User: The target is a putative Fis-like DNA-binding protein from Legionellales: MSAVMQQVEQNNEALTQQVVGAVKGYLNTVGNKDANLNLYQLIVEEVEAPLFRTVMELTRYNQSKAARVLGVSRGTLRTKLKRYFDDEFIGTRG
The starting binder is this antibody Fv: VH: QVQLVQSGAEVKKPGASVKVSCKAFGYTSTDYVIHWVRQAPGQGLEWVGWISMARGKTRYAQKFQGRVTMTRDTSISTAYMELSRLRSDDTAVYYCARNLPGHPRTMASWGQGTMVTVSS VL: DIQMTQSPSSVSASVGDRVTIACQASQYIGYDLNWYQQRPGKAPQLLIYKAFLLHSGVPSRFSGSGSGTDFTLTINSLQPEDFATYYCQQADSRPLTFGGGTKLEIK

Structure prediction before any mutation:
């Protein structure tokens, strides 16, 4: 097992612990009303936003390359970028 | 710890322009946005607009469209807000604020504010 | 534009009290609601984001609740440093808009 693979495993365990902690925190704070908790959206957005920003930066804001790195369609990428960052990554530099 | 330091207080006459700077310390990446928010004396907070440090893209509140210009210089980690054709009701403290990572519309780190006084 | 209505505009309270501040959005904003504290003569500071998540370093006596259009900031066991003005802000859409503020004063 290479040092790179060991670091990946350690990072994944840390991420798992953070997600578990966040889920427990949301449930304790939001309470259990008959209303929609929308917990899936809350957790997914906390993870997806920094992931997409980081990959956009690493690919020098190339949407085609970022989509390939993320393993999503360009259409999905653009929808997520608009959702999380408005027009920051859409269109020409401002 | 990110720290935002703004330029000093300004006194201007109606019709003039003012340019406020906001320098970020303790973070050299350009992966954030800078919001500008103002507060007239004794009043609440009003969003002026934002600029992406990475892309230079801007969005302004409609009431400032045509009078405000936001720019940045990434080599010195500095954002600027210029407001033209000043009038007395532009008298306010102008704040810059950096977004919370992953949350571009949440203002986590704030500058100390720059008082802009417009009087004849 | 989304209007944010805070109530009350001011409240007087004593150290140790429980204080609740309300914020209402003019349309559905989900959980996209931030709370800020502004001490006299100082810049605002982020307290809560996503309606209920505490920003790093914020004491646990602060809590947020609500979703959709109706939101609440609660301060349990008020401390001397909590006498400040509190603002809500919707983070759903541009232009970003703030509530009118709630001034918390010592009784």
């Amino acid at each position: 097992m290479s040092a790179v693979m060991q670091q990946v495993e350690q990072n994944n365990e840390a991420l798992t612990q953070q997600v578990v902690g966040a889920v427990k925190g949301y449930l304790n704070t939001v309470g259990n009303k008959d209303a929609n908790l929308n917990l899936y959206q809350l957790i997914v957005e906390e993870v997806e936003a920094p992931l997409f920003r980081t990959v956009m930066e690493l690919t020098r804001y190339n949407q085609s390359k970022a989509a390939r790195v993320l393993g999503v369609s360009r259409g999905t990428l653009r929808t997520k970028l608009k959702r999380y960052f408005d027009d920051e990554f859409i269109g020409t530099r401002g | 710890q990110v720290q935002l330091v703004q330029s000093g207080a300004e006194v201007k006459k109606p019709g003039a322009s003012v340019k406020v700077s906001c320098k970020a310390f303790g973070y050299t990446s350009t992966d954030y946005v800078i919001h500008w928010v103002r507060q007239a004396p004794g009043q609440g907070l009003e969003w002026v607009g934002w600029i992406s440090m990475a892309r230079g893209k801007t969005r302004y509140a409609q009431k400032f469209q045509g009078r405000v210009t936001m720019t940045r210089d990434t080599s010195i980690s500095t954002a600027y807000m210029e407001l033209s054709r000043l009038r007395s009701d532009d008298t306010a403290v102008y704040y810059c604020a950096r977004n919370l990572p992953g949350h571009p519309r949440t203002m986590a780190s704030w500058g100390q504010g720059t008082m802009v006084t417009v009087s004849s | 534009d989304i209007q944010m209505t805070q109530s009350p505009s001011s409240v007087s309270a004593s150290v140790g009290d429980r204080v609740t501040i309300a914020c209402q959005a003019s349309q559905y904003i989900g959980y996209d609601l931030n709370w800020y504290q502004q001490r006299p003569g100082k810049a605002p500071q982020l307290l809560i984001y996503k309606a209920f998540l505490l920003h790093s370093g914020v004491p646990s006596r602060f809590s947020g609740s609500g979703s959709g259009t109706d939101f609440t900031l609660t301060i349990n066991s008020l401390q001397p440093e909590d006498f400040a003005t509190y603002y809500c802000q919707q983070a759903d859409s541009r232009p970003l808009t703030f509530g009118g503020g709630t001034k918390l004063e010592i009784k």
What is the site like?

Expert: It combines helical surfaces, including L42, A49, P50, R53 and F85, with a loop around L37 and an acidic loop carrying D86, D87 and E88. Target residues have no prefix, while H: and L: mark the antibody's heavy and light chains, each numbered sequentially. All structures and binding outcomes here are predictions, with no measurements behind them.

User: What does H:R105N do in CDR-H3?

Expert: The starting design has no reliably modelled pose, so the arginine's partners are unknown. The mutation is predicted to impair binding. Losing a positive charge may be costly near an acidic site, but the mutant's pose is also too uncertain to tell.

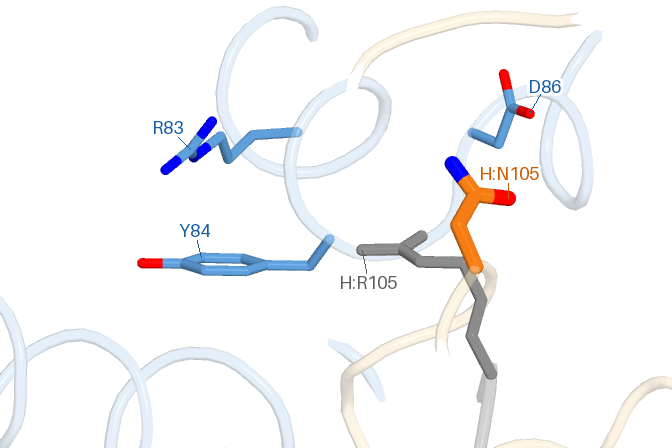
H:R105N is shown with target R83, Y84 and D86, the old side chain in gray, the new one in orange and target residues in blue. These views use one predicted model apiece and draw its polar contacts as dashes; a bond that most other predictions lack is treated as absent in the text.

User: What about H:G56E in CDR-H2 together with L:K50Y in CDR-L2?

Expert: Neither original residue can be placed against the target. Predicted binding is reduced relative to the start. The pose remains unresolved, and either mutation could be responsible.

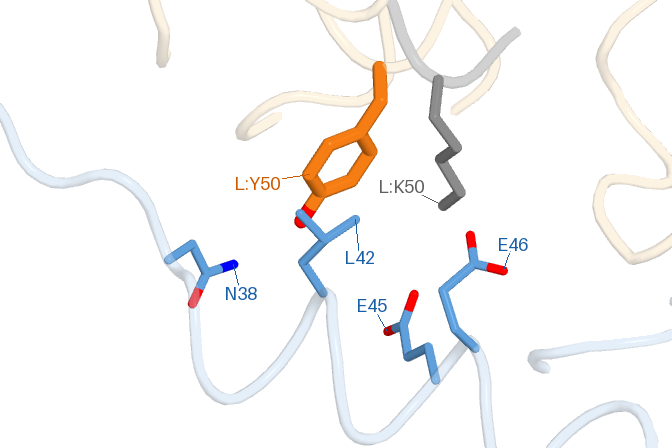
L:K50Y is shown with target N38, L42, E45 and E46.

User: And H:H103A in CDR-H3?

Expert: The histidine's contacts are likewise unknown. This mutant is predicted to bind more weakly. Alanine removes a ring that can hydrogen bond, though no trustworthy pose links that to the result.

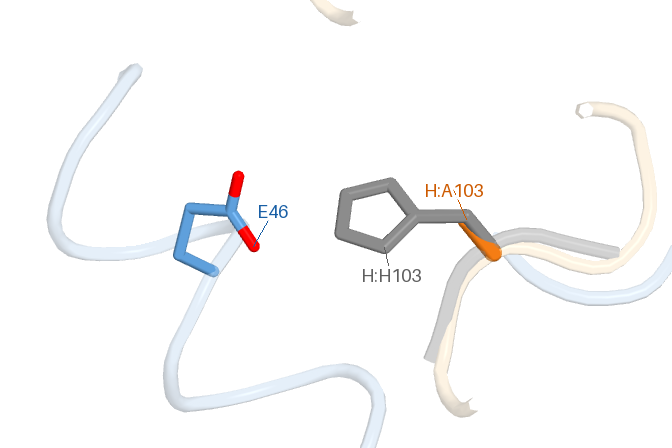
H:H103A is shown with target E46.

User: How does L:Y49L in the framework fare with L:R94Y in CDR-L3?

Expert: Again, the old residues have no dependable contacts. The pair is predicted to impair binding, so the start remains the current lead. No clear pose emerges, and the two effects cannot be separated.

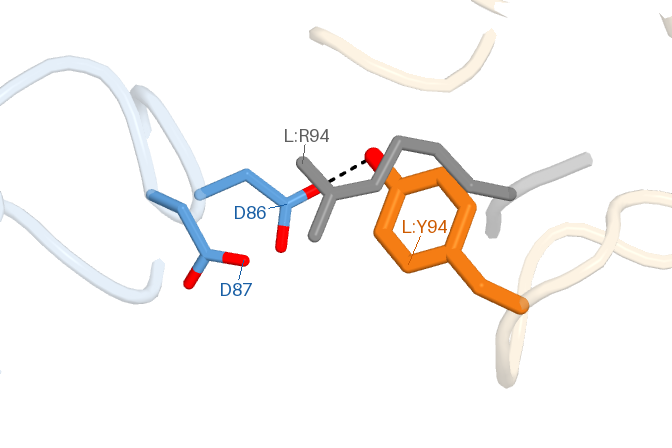
L:R94Y is shown with target D86 and D87.

User: What about L:R94S alone?

Expert: It replaces the same unplaced arginine. Predicted binding is greatly improved, and this mutant becomes the current lead. The complex now has a credible pose, with L:S94 hydrogen bonding to target D86. Arginine might seem the natural partner for an aspartate, but a small polar group probably fits this space better.

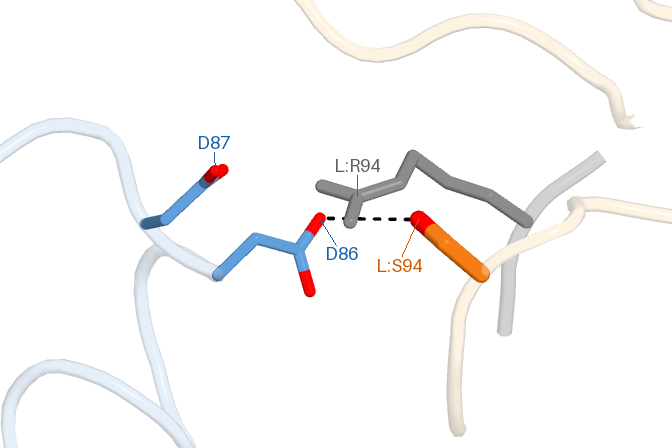
L:R94S is shown with target D86 and D87.

User: With that serine kept, what does L:Y31H do in CDR-L1?

Expert: The tyrosine rests against target L37 and L42 and hydrogen bonds to the L37 backbone. Predicted binding is essentially unchanged, so tyrosine stays. Histidine touches both leucines without the hydrogen bond, and H:R55 and H:K57 lose contact with target R93. The retained packing may be what matters most.

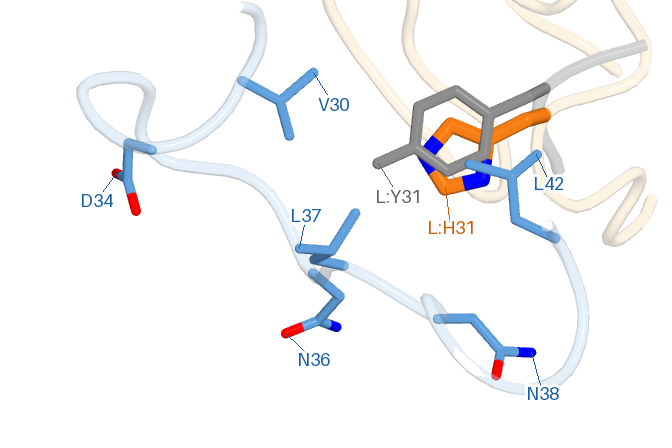
L:Y31H is shown with target residues including L37, N38 and L42.

User: And H:P104F in CDR-H3?

Expert: The proline lies against target F85. The mutant is predicted to bind more tightly and becomes the current lead. Phenylalanine reaches F85, D86 and E88, so its larger ring plausibly covers more of the surface. Nearby, H:W50 gains contact with target D87, and H:R55 trades contacts at target G91, R93 and G94 for packing against E88. H:R59 also comes near the like-charged target K82.

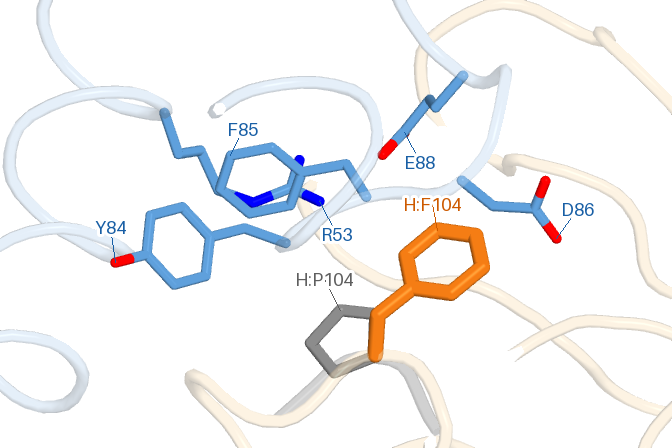
H:P104F is shown with target residues including F85, D86 and E88.

User: What happens with H:R55T in CDR-H2?

Expert: The arginine lies along target Y61, E88 and F89 and hydrogen bonds to the E88 backbone. Predicted binding is about the same, and the current lead stands. Threonine retains the Y61 and F89 contacts and the backbone bond, suggesting that arginine's length and charge are dispensable. H:K57 exchanges a bond to the target D87 backbone for contact with E88.

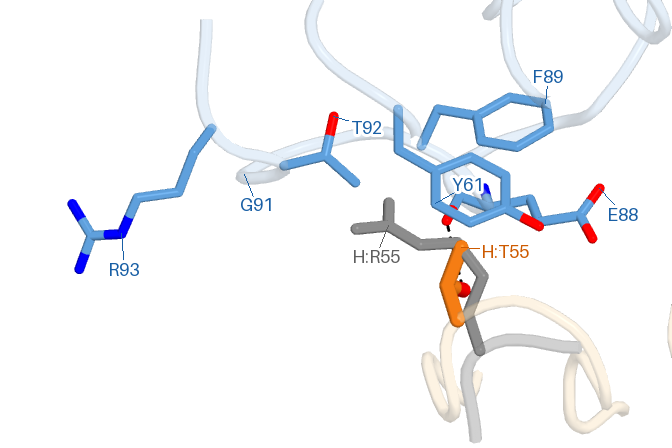
H:R55T is shown with target residues including Y61, E88 and F89.

User: And H:S52N in the same loop?

Expert: The serine sits against target E88 and hydrogen bonds to it. Predicted binding is sharply reduced, so serine stays. Asparagine still bonds to E88, but H:R59 loses its salt bridge to target D86, and H:R55 its packing against E88. H:D31 gains a salt bridge to target R53 while approaching the acidic E57 and E88. The extra bulk probably disturbs how the heavy chain meets the acidic loop.

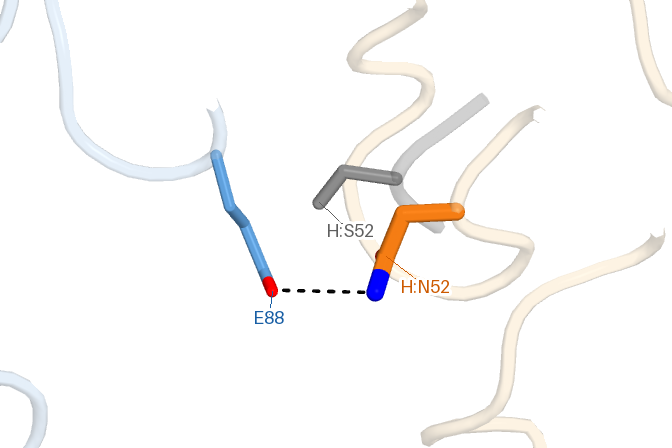
H:S52N is shown with target E88.

User: What about H:D31S in CDR-H1 with H:G102Y in CDR-H3?

Expert: The aspartate only grazes target R53 and E57, and the glycine hardly reaches A49. Together the mutations are predicted to improve binding, and both enter the current lead. H:S31 hydrogen bonds to R53 and E57, while H:Y102 covers A49, P50 and R53. A neutral hydroxyl can partner either charge, and a ring supplies surface that glycine lacks. Either or both could explain the gain.

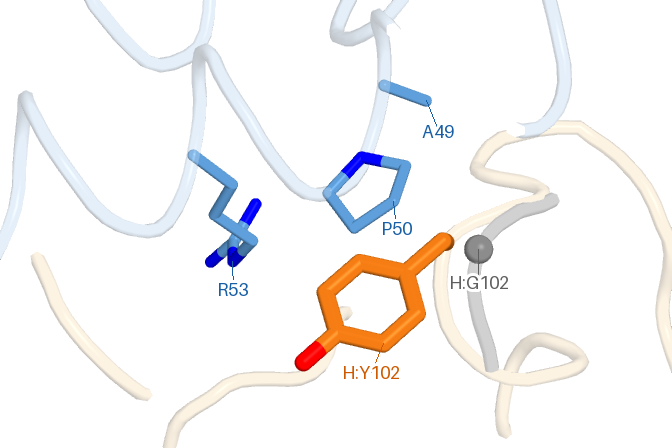
H:G102Y is shown with target A49, P50 and R53.

User: How does H:W50Y fare in CDR-H2?

Expert: The tryptophan hydrogen bonds to target D86 and contacts D86, D87 and E88. This mutation leaves predicted binding roughly unchanged and is not carried forward. Tyrosine keeps both interactions with D86 and bonds to the D87 backbone, which H:K57 releases. H:R105 gains a salt bridge to D86. These new polar contacts may offset the smaller ring's reduced packing.

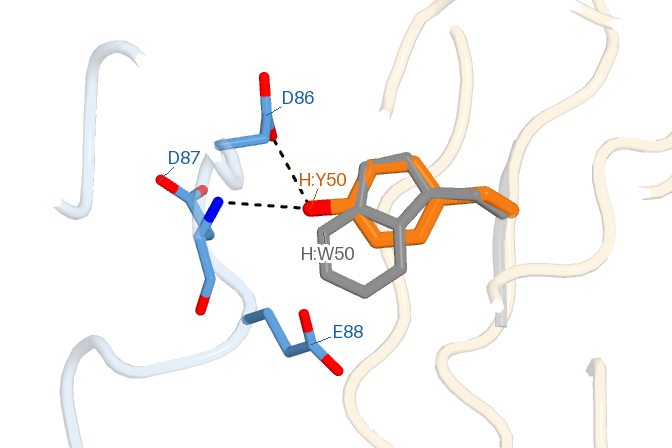
H:W50Y is shown with target D86, D87 and E88.

User: And H:R59K, also in CDR-H2?

Expert: The arginine forms salt bridges with target D86 and D87. Predicted binding is effectively unchanged, so the current lead keeps arginine. Lysine makes both bridges, which suggests that the positive charge matters more than the group carrying it.

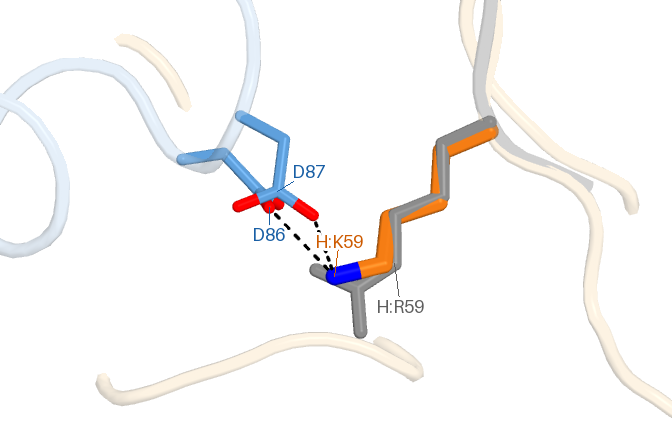
H:R59K is shown with target D86 and D87.

User: Back in CDR-L1, what does L:Y31L do?

Expert: In the current lead, the tyrosine contacts target L37, N38 and L42 and hydrogen bonds to D34 and the N38 backbone. There is no appreciable change in predicted binding, and tyrosine is retained. Leucine keeps the packing but neither bond. L:K50 gains contact with target L42, while L:F52 loses target Y26 and T29. As with histidine, covering the target's leucines appears sufficient.

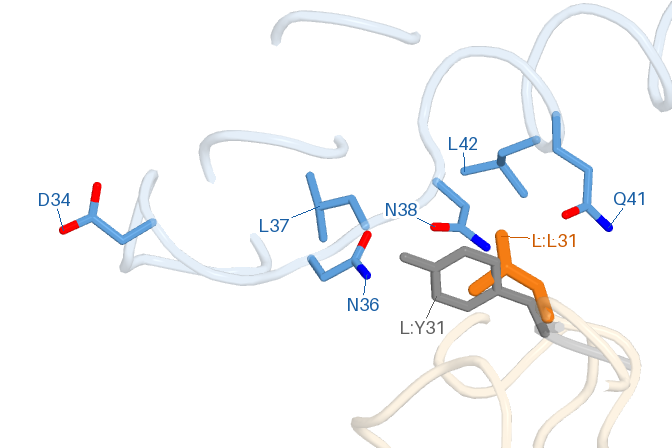
L:Y31L is shown with target residues including D34, L37, N38 and L42.

User: What about L:S94Y in CDR-L3?

Expert: The serine hydrogen bonds to target D86. The mutant is predicted to bind far more weakly and is set aside. Tyrosine keeps that bond and presses against D86, but H:W50 loses its own bond to D86 and its packing against D86 and D87. New contacts, including a salt bridge from H:R105 to D86, do not compensate. Crowding is the likely cause, which also fits arginine's poor showing here.

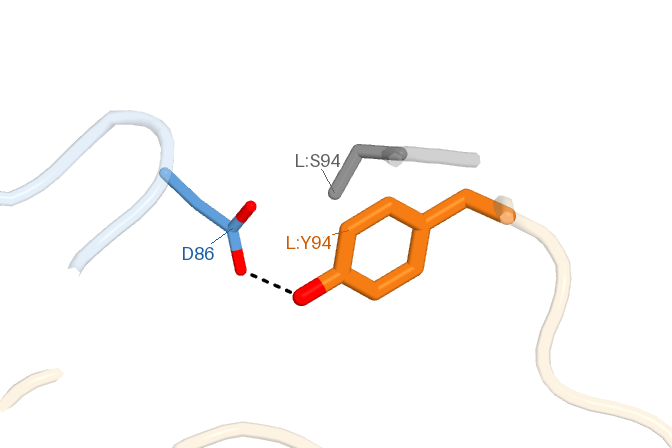
L:S94Y is shown with target D86.

User: And H:F104N in CDR-H3?

Expert: The phenylalanine contacts target F85, D86 and E88. Predicted binding stays about level, so the current lead is kept. Asparagine still touches F85 and adds a hydrogen bond to E88, although H:R55 loses packing against E88 and H:Y102 against target A49. An aromatic ring therefore seems optional. Both residues reach E88, which may be their advantage over proline.

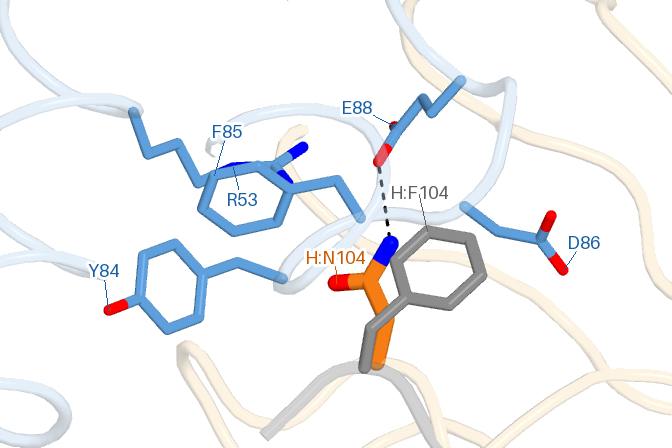
H:F104N is shown with target residues including F85, D86 and E88.

User: What does H:Y102E do in that loop?

Expert: The tyrosine lies across target A49, P50 and R53. With glutamate, predicted binding is reduced, so tyrosine stays. Only the P50 contact survives, no salt bridge forms with R53, and contacts shift at L:Y31 and L:F52. This patch seems to favor broad packing over an opposite charge, though that does not settle how much H:D31S contributes.

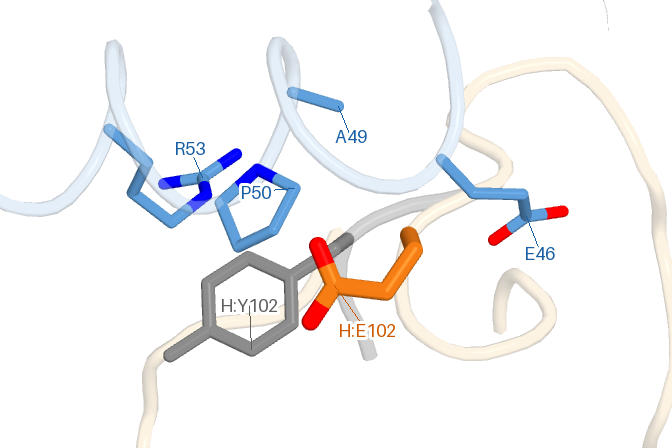
H:Y102E is shown with target E46, A49, P50 and R53.

User: Which design comes out best overall?

Expert: The one carrying L:R94S, H:P104F, H:D31S and H:G102Y, which is predicted to bind far more tightly than the start and has a confidently modelled interface. Its sequence is: VH: QVQLVQSGAEVKKPGASVKVSCKAFGYTSTSYVIHWVRQAPGQGLEWVGWISMARGKTRYAQKFQGRVTMTRDTSISTAYMELSRLRSDDTAVYYCARNLPYHFRTMASWGQGTMVTVSS VL: DIQMTQSPSSVSASVGDRVTIACQASQYIGYDLNWYQQRPGKAPQLLIYKAFLLHSGVPSRFSGSGSGTDFTLTINSLQPEDFATYYCQQADSSPLTFGGGTKLEIK

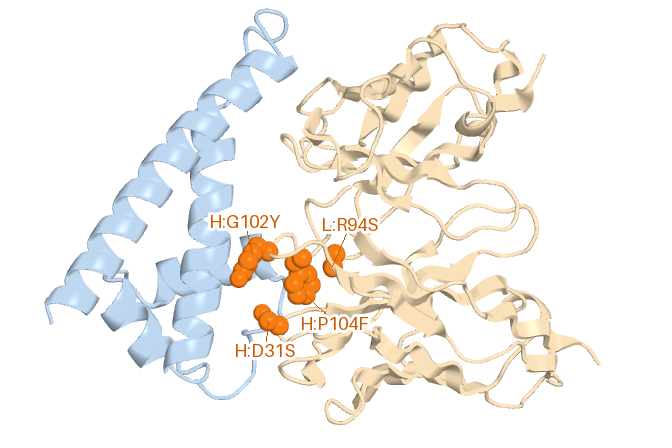
The whole final complex is shown with the target in pale blue, the binder in pale orange and side chains that differ from the start as orange spheres.

User: So what does this target want from a binder?

Expert: The predictions favor a close fit around the target's D86, D87 and E88: an aromatic hydrogen bond donor at H:50, a positive charge at H:59, and small serines at H:52 and L:94. At H:104, they favor a side chain that reaches both target F85 and E88, as phenylalanine and asparagine do.

Along the target helix from A49 to E57, the favored combination is a broad ring at H:102 and a small neutral hydroxyl at H:31. H:H103 and H:R105 look worth keeping, since in the final model the first hydrogen bonds to target E46 and the second to the backbone of K82 and R83.

On the light chain, L:31 accepts varied side chains that cover target L37 and L42, much as H:55 accepts arginine or threonine against Y61 and F89. The model also places L:F52 against target Y26 and V30, with salt bridges from L:K50 to E45 and from L:D32 and L:D92 to R83, though no mutant isolates these.

The predictions argue against glutamate at H:102 and, most strongly, against added bulk at H:52 or L:94, where a larger residue can keep its own hydrogen bond while costing its neighbors their hold on the acidic loop.